Side-chain changes in a minibinder for 3-isopropylmalate dehydratase

The target was the small subunit of bacterial 3-isopropylmalate dehydratase.

Target sequence: MEITGNIWKYGDHVDTDVIIPARYLNTFDPKVLAAHCMEDLDPEFASRVRPGDFLVGGWNFGCGSSREHAPLAIKACGIRVVIAAGFARIFYRNAINVGLPVLEIGKCAEEIKSCRSLRVNMATGTISDVHTARCWHARPLPGFIRDIAAAGGLIAYVKGGGLDEKNCGYSR

Starting binder sequence: SLKHLNPEEWEALLQEYKRRAEAAEDRQIQLVRLVLADLMEEFKDDEEAKKVTLRMIDNAEKWIAEELAKAAAQ

Predicted starting complex, target first:
């Protein structure tokens, strides 16, 4: 199934401190995290973002300190997927664990920033410009990883029974 | 296949997954190993969840083997 959304565009090295400043790390309240997401990079983001929007970033997205607050803040804003040239290793893992869908696409991220809206198929990795129909292809994550993100994160997946024996085969 | 691991074996496997993830060249294999390590850490004291985690490890290892075989055939 394809998803469509308007994009928010950022460059390389969008670090966890600019995604969610350290002064907000005393809470996991999604309303607080959403209200201050990207505050130190783009002060208009939190007030203008709409559920269903996408983020497009460059290299080392989510670099800096390891914190689940960063992908949680992005998810709490209603961002449906983050597409980046590449994610910092710890952010990449944390995004899956908290249920924020992510795609790496390498250097094509810069071409994608010319778009206003994208159409994305997470299962195939196909990304297209809604207006021009230009296409790009990301390597999709394996099905069992996508199932974790779709369940809302690692704990939700395990406790919701998504790993029971009758469900094991469909993620392959 | 599903394995039964005592606590020492569980910890050893967890540390091995962390080590393999640090050495991985494939970005998605690295991600998978980190996620599995998180599962093992989160549920180390929950015997029912441990069985589920080991099943997921088995599925992930099959996928990793397929990806490595594809890379070797290139």
């Amino acid at each position: 199934m394809e998803i469509t959304g308007n994009i928010w565009k950022y460059g390389d090295h969008v670090d966890t401190d600019v995604i969610i400043p350290a002064r907000y790390l005393n809470t996991f309240d999604p309303k607080v995290l959403a209200a201050h997401c990207m505050e130190d990079l783009d002060p208009e983001f939190a007030s203008r973002v709409r559920p269903g929007d996408f983020l497009v970033g460059g290299w080392n997205f989510g670099c800096g300190s390891s914190r689940e607050h960063a992908p949680l803040a992005i998810k709490a804003c209603g961002i449906r997927v983050v597409i980046a040239a590449g994610f910092a290793r710890i952010f990449y893992r944390n995004a899956i664990n908290v249920g924020l869908p992510v795609l790496e696409i390498g250097k094509c991220a810069e071409e994608i920033k010319s778009c206003r809206s994208l159409r994305v198929n997470m299962a195939t990795g196909t990304i297209s410009d809604v207006h021009t129909a230009r296409c790009w292809h990301a390597r999709p994550l394996p099905g069992f990883i996508r199932d974790i993100a779709a369940a809302g994160g690692l704990i939700a997946y395990v406790k919701g029974g998504g790993l029971d024996e009758k469900n094991c085969g469909y993620s392959r | 296949s599903l394995k039964h691991l005592n606590p020492e074996e569980w910890e050893a496997l967890l540390q091995e997954y962390k080590r393999r993830a640090e050495a991985a060249e494939d970005r998605q294999i690295q991600l998978v190993r980190l996620v599995l390590a998180d599962l093992m850490e989160e549920f180390k004291d929950d015997e029912e969840a441990k069985k589920v985690t080991l099943r997921m490890i088995d599925n992930a290892e099959k996928w990793i083997a397929e990806e490595l075989a594809k890379a070797a055939a290139q």

All structures and changes in binding described here were predicted by computer, not measured.

The first mutant put tyrosine in place of Gln28, in the binder's second helix. The glutamine lay against the target's Arg139 and Leu141 and hydrogen-bonded to Arg139 and the backbone of Arg139 and Pro140. This mutant ranked lower than the start, which remained the incumbent, or best design so far. Tyrosine kept the backbone bond to Arg139 and added one to target Tyr92, but binder Trp63 lost contact with target Phe144. The bulky ring may have unsettled the nearby packing.

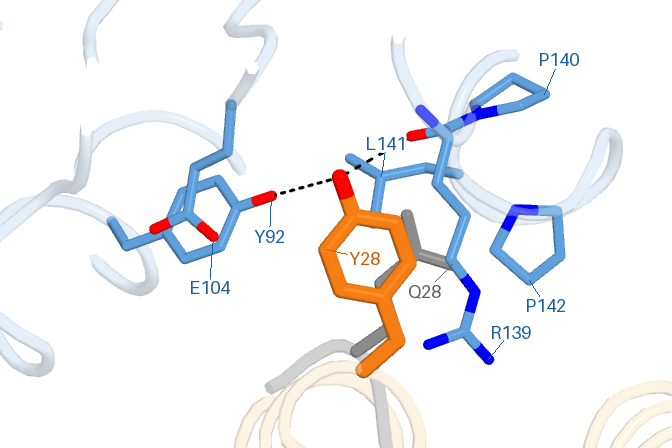
Tyrosine (orange) in place of binder Gln28 (gray), with target residues including Tyr92, Arg139 and Leu141 in blue. Here and below, any dashes link polar atoms that lie close in one sampled model; the text counts only contacts that most of the models share.

Next came asparagine in place of Leu39, a second-helix residue that rested on the target's Leu154. The predicted loss was large. The binder could not be placed on the target with confidence, perhaps because a short, polar amide is a poor partner for a hydrophobic leucine.

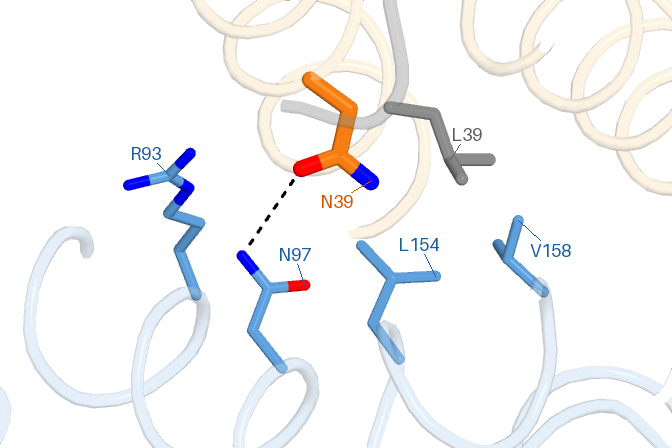
Asparagine in place of binder Leu39, near target Asn97, Leu154 and Val158.

The same contact with target Leu154 was then varied with methionine in place of Leu39. This mutant was a better predicted binder and became the incumbent. Methionine still touched Leu154, while elsewhere binder Arg27 settled against target Glu104 and binder Asp46 formed a salt bridge with target Lys159. A flexible side chain that stayed hydrophobic may have let the whole binder seat better.

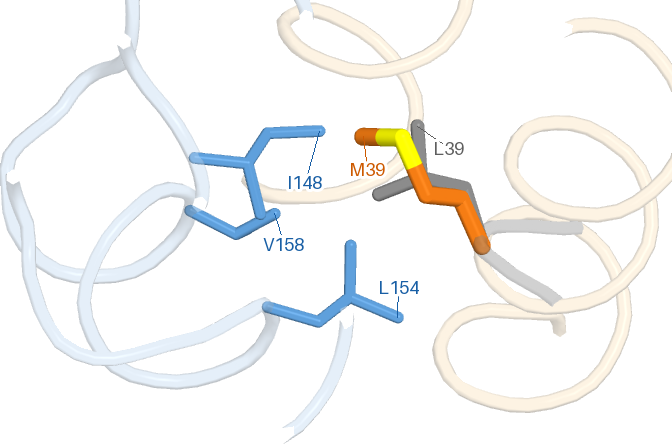
Methionine in place of binder Leu39, with target Ile148, Leu154 and Val158.

Three second-helix changes came together: histidine in place of Gln30, arginine in place of Leu31 and glutamate in place of Val32. On the target, the glutamine had touched Arg89; the leucine, Tyr92, Arg93, Ile96 and Leu141; and the valine, Phe144 and Ile145. The mutant came out far behind in the prediction, with no reliable bound arrangement. Burying two charges against a largely hydrophobic surface was the likely cost, although no change was tested alone.

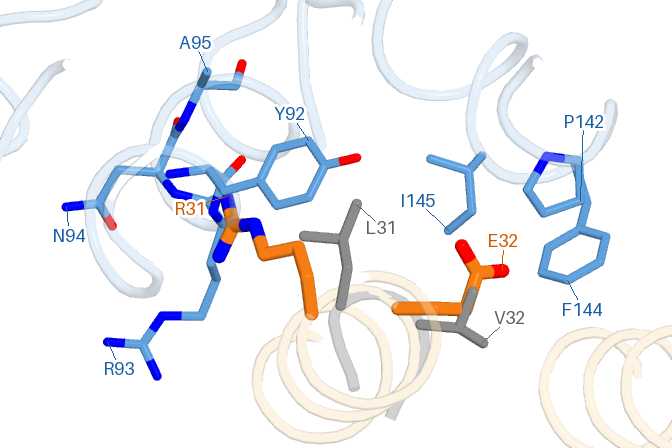
Arginine and glutamate in place of binder Leu31 and Val32, overlaid on the incumbent's pose near target Tyr92, Arg93, Phe144 and Ile145.

Another mutant carried leucine in place of Glu22, glutamate in place of Asp38 and alanine in place of Val52, one in each helix. Glu22 had formed a salt bridge with target Arg89, Asp38 had paired with target Arg93 and hydrogen-bonded to target Asn97, and Val52 had touched target Val158. The combination was predicted to weaken binding. Leucine met Arg89 without a charge, glutamate kept the Arg93 bridge but lost Asn97, and alanine made no lasting contact. Binder Leu31, Met56 and Trp63 each lost some packing too, so the cost could have arisen in several places.

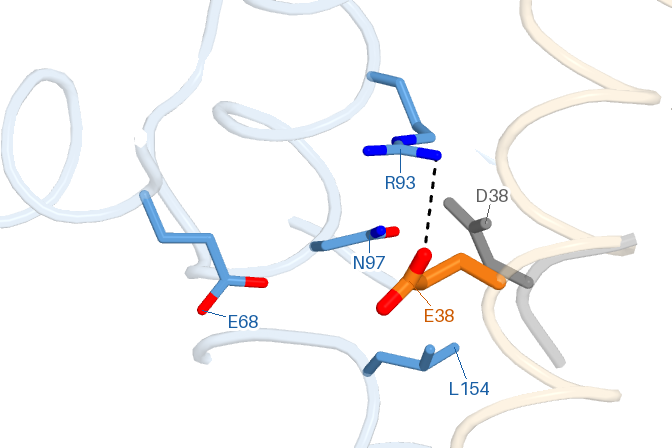
Glutamate in place of binder Asp38, beside target Arg93 and Asn97.

Isoleucine in place of Gln28 changed the residue that hydrogen-bonded to the target's loop at Arg139 and Pro140. The mutant ranked about level with the incumbent and was not kept. Isoleucine made none of those bonds but lay against target Arg139, Leu141 and Pro142. Compact hydrophobic packing could apparently stand in for the polar contacts.

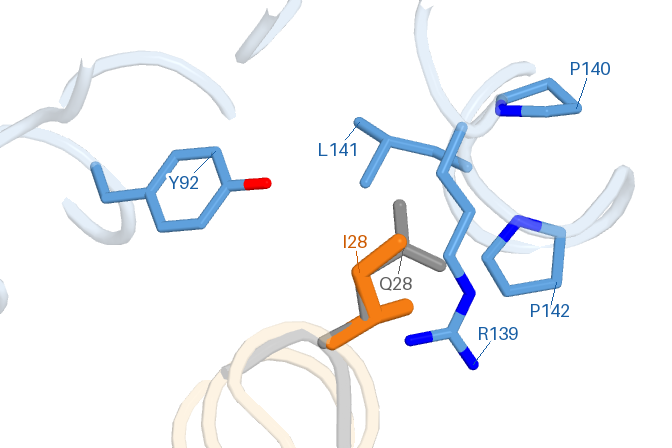
Isoleucine in place of binder Gln28, with target Arg139, Leu141 and Pro142.

The neighboring position received asparagine in place of Arg27. The arginine had lain against target Glu104 in a salt bridge and hydrogen-bonded to the backbone of target Phe87. The result was a poorer predicted binder. Asparagine managed only a hydrogen bond to Glu104, and the binder shifted, gaining hydrogen bonds to target Arg89 but losing some packing on target Arg89, Ile145 and Ile155. Arginine's reach and charge probably helped anchor this end of the helix.

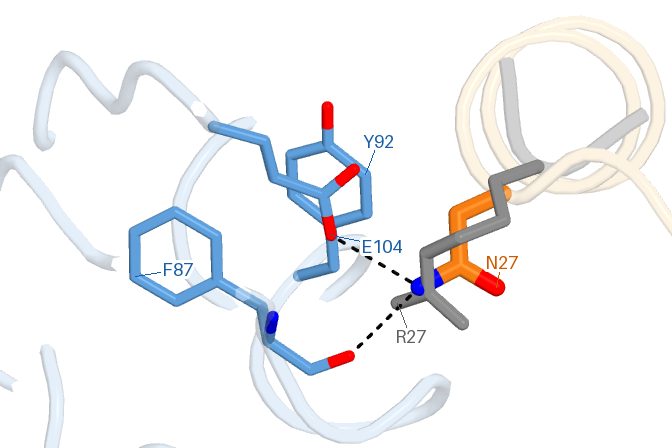
Asparagine in place of binder Arg27, near target Phe87, Tyr92 and Glu104.

Tryptophan was then tried in place of Val32, which sat against the target's Phe144 and Ile145. It ranked far lower. The ring kept both partners, reached target Arg139 and Pro142, and hydrogen-bonded to target Tyr92. However, the binder moved, and its Gln28 lost its hydrogen bonds to Arg139. The site seemed too small for tryptophan: a side chain can touch more of the target while spoiling the overall fit.

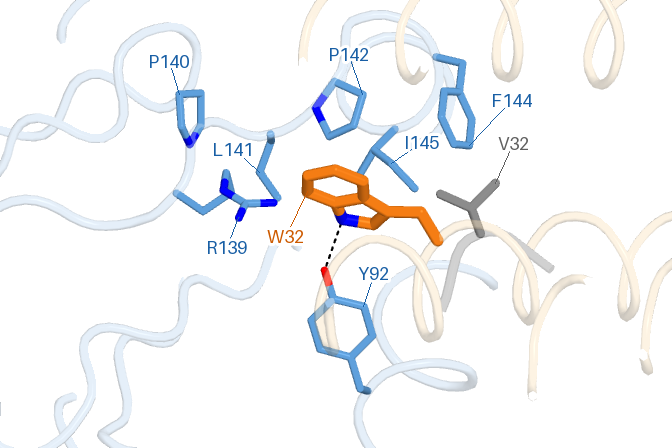
Tryptophan in place of binder Val32, among target Tyr92, Arg139, Pro142, Phe144 and Ile145.

In the third helix, asparagine went in place of Arg55, which had no consistent target contact in the incumbent. Predicted binding was essentially unchanged, and the incumbent stayed. Asparagine found no partner either, which probably explains the tolerance. Binder Asp38 lost its packing against target Arg93 at no evident cost.

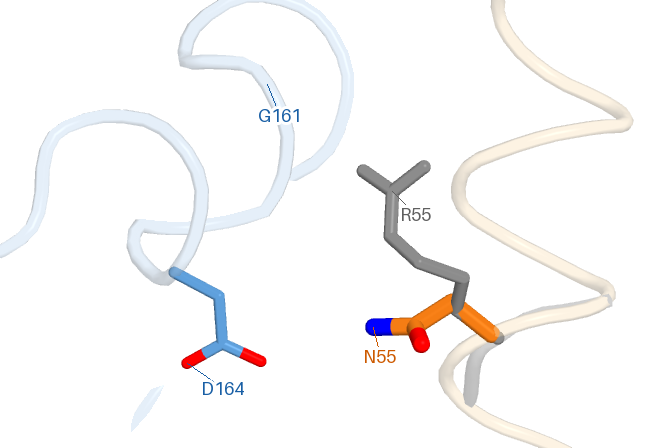
Asparagine in place of binder Arg55, with target Gly161 and Asp164.

The next mutant had glutamate in place of both Gln30 and Leu34, and leucine in place of Trp63. The first two had leaned on target Arg89, Leu34 also on target Arg93, and Trp63 had covered target Pro142 and Phe144 from the third helix. It was a much poorer predicted binder, and no trustworthy complex emerged. Acids beside arginines look attractive, but arginine also offers a hydrocarbon stem for packing. Giving up that packing, the aromatic ring at position 63, or both may have been responsible.

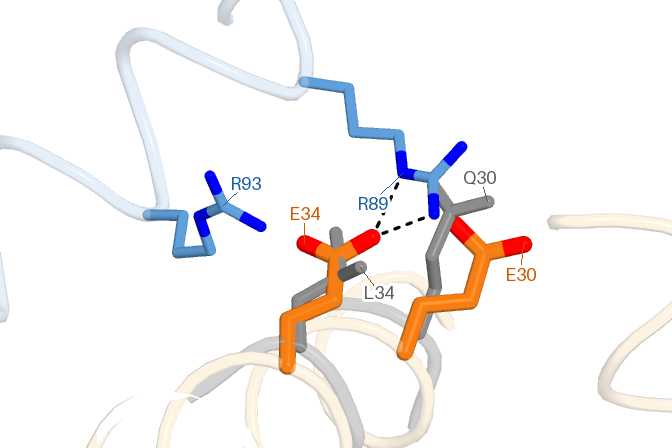
Glutamates in place of binder Leu34 and Gln30, beside target Arg89 and Arg93.

Methionine in place of Gln28 was combined with histidine in place of Val52 and lysine in place of Arg55. The glutamine had held the target's Arg139 loop, the valine had touched target Val158, and the arginine had no steady partner. This mutant came out behind in the prediction. Methionine packed much as isoleucine had, histidine met target Leu163 instead of Val158, and lysine stayed free. Binder Leu31 also lost target Ile96 and Leu141. Since positions 28 and 55 had each tolerated a change, histidine was a plausible but unproven cause.

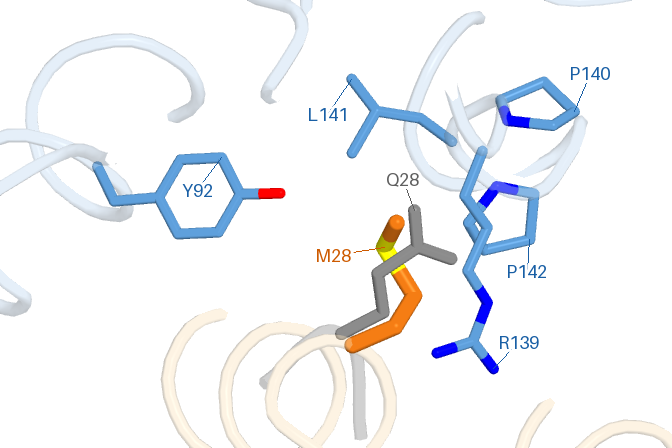
Methionine in place of binder Gln28, with target Arg139, Leu141 and Pro142.

Isoleucine in place of Gln28 and asparagine in place of Arg55 then returned, joined by leucine in place of Ala49, a third-helix residue that only grazed target Val158. A large predicted loss followed. Isoleucine packed on the target's Arg139 loop as before and asparagine stayed free, while leucine reached target Leu163. Binder Phe43 lost target Ile155, and binder Asp46 lost its bridge to target Lys159. The other two changes had been neutral singly, which suggested crowding at position 49, though the combination may also have mattered.

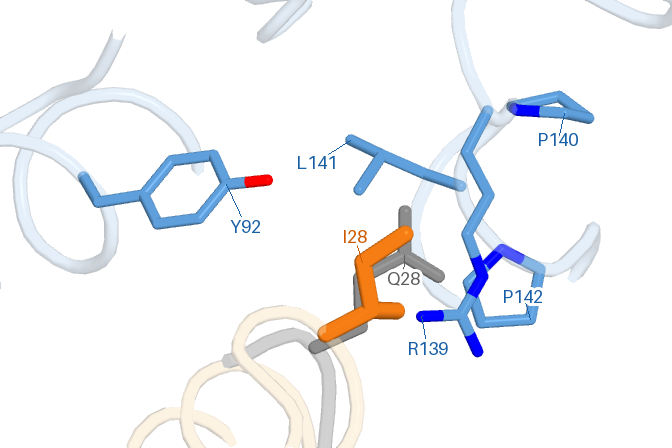
Isoleucine in place of binder Gln28, near target Tyr92, Arg139, Leu141 and Pro142.

Phenylalanine in place of Trp63 altered the ring lying on the target's Pro142 and Phe144. The prediction put it roughly even with the incumbent, and tryptophan was retained. Phenylalanine kept both contacts, and binder Asn59 came to rest on Phe144 as well. A smaller aromatic ring appeared sufficient here.

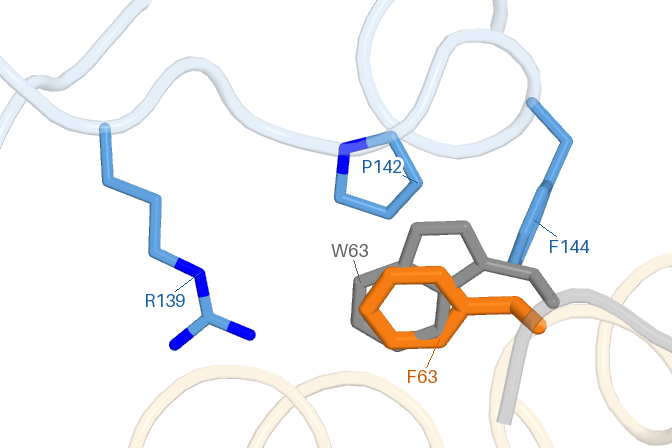
Phenylalanine in place of binder Trp63, with target Arg139, Pro142 and Phe144.

A single change put isoleucine in place of Ala49, at the fringe of target Val158. The mutant ranked lower. Like leucine, isoleucine reached target Leu163, and again the bridge from binder Asp46 to target Lys159 disappeared. Binder Met56 also traded target Ile148 for Cys168. Both mutants at position 49 suggested that extra bulk there disturbed neighboring contacts.

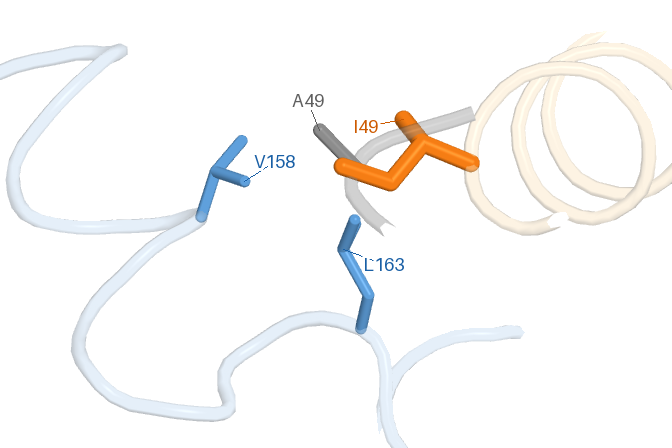
Isoleucine in place of binder Ala49, near target Val158 and Leu163.

Aspartate in place of Glu22, tyrosine in place of Leu34 and lysine in place of Asn59 were made together. On the target, the glutamate had bridged to Arg89, the leucine had lain on Arg89 and Arg93, and the asparagine had just brushed Phe144. The mutant came out ahead in the prediction, and all three changes joined Met39 in the incumbent. Aspartate gave up the bridge, tyrosine lay against both arginines, and lysine rested on Phe144. Aromatic rings pair well with positively charged side chains, so either of the latter two could have supplied the gain.

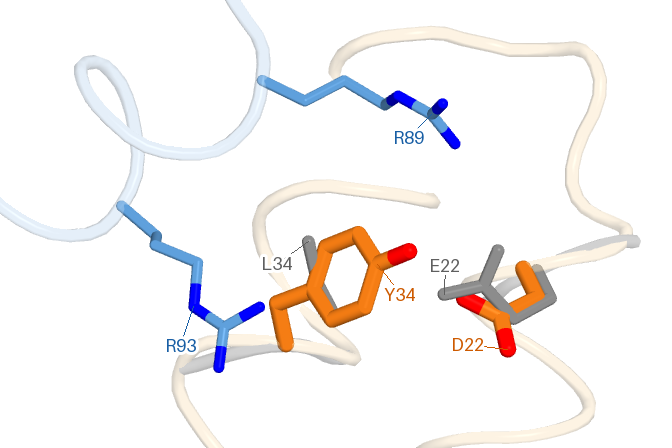
Tyrosine in place of binder Leu34 and aspartate in place of binder Glu22, with target Arg89 and Arg93.

On that background, phenylalanine went in place of Met56, a third-helix residue touching the target's Phe144, Ile148 and Tyr157. The change was predicted to strengthen binding and was carried forward. Phenylalanine kept the same partners, and binder Met39 gained target Tyr157 and Val158, although binder Leu31 lost target Leu141. A rigid ring probably filled this aromatic patch better than a flexible chain.

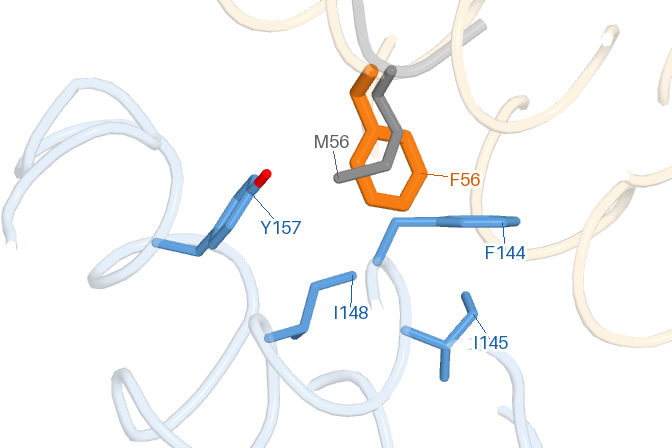
Phenylalanine in place of binder Met56, among target Phe144, Ile148 and Tyr157.

Asparagine was then put in place of Phe56, facing the same target Phe144, Ile148 and Tyr157. This mutant ranked far below the incumbent. Asparagine touched and hydrogen-bonded to Tyr157 but lost the other two, and binder Trp63 came away from Phe144. The new hydrogen bond apparently could not repay the lost hydrophobic packing.

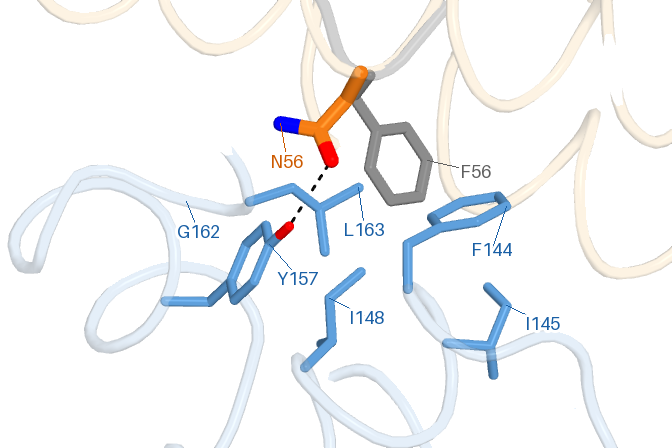
Asparagine in place of binder Phe56, among target Phe144, Ile148 and Tyr157.

The best design overall carried Asp22, Tyr34, Met39, Phe56 and Lys59. It was a far better predicted binder than the start, and its interface was modelled with confidence.

Final binder sequence: SLKHLNPEEWEALLQEYKRRADAAEDRQIQLVRYVLADMMEEFKDDEEAKKVTLRFIDKAEKWIAEELAKAAAQ

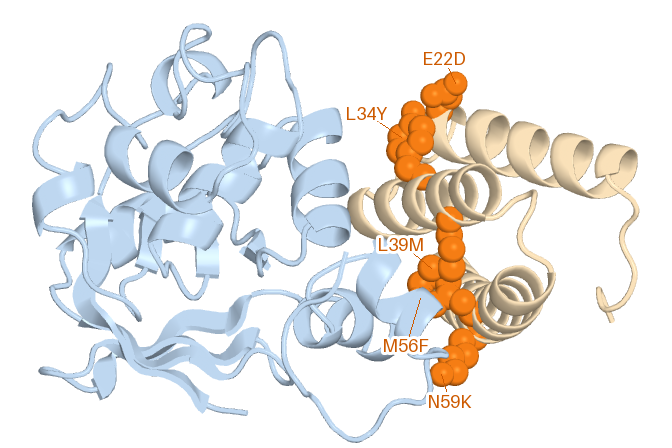
The final complex, with the target pale blue, the binder pale orange and the side chains that differ from the start as orange spheres.

The predictions favored a hydrophobic core with closely matched side-chain sizes. Binder Leu31, Val32 and Val35 covered target Tyr92, Ile96, Phe144 and Ile145, while binder Phe43 lay on target Ile155 and Val158. Of the residues tried, methionine did best at position 39, against target Leu154, and phenylalanine at 56, against target Phe144, Ile148 and Tyr157. Position 63 accepted either tryptophan or phenylalanine. Tyrosine at 34 and lysine at 59 were favored as part of a set with aspartate at 22.

Around that core, the best-ranked designs kept salt bridges from binder Asp26 and Glu67 to target Arg139, and from binder Arg27, Asp38 and Asp46 to target Glu104, Arg93 and Lys159, respectively. Position 28 took glutamine or isoleucine, and position 55 seemed to matter little. The predictions argued against polar or charged residues in the core, a short neutral residue at 27, large rings at 28 or 32, and added bulk at 49, even when those changes made new contacts.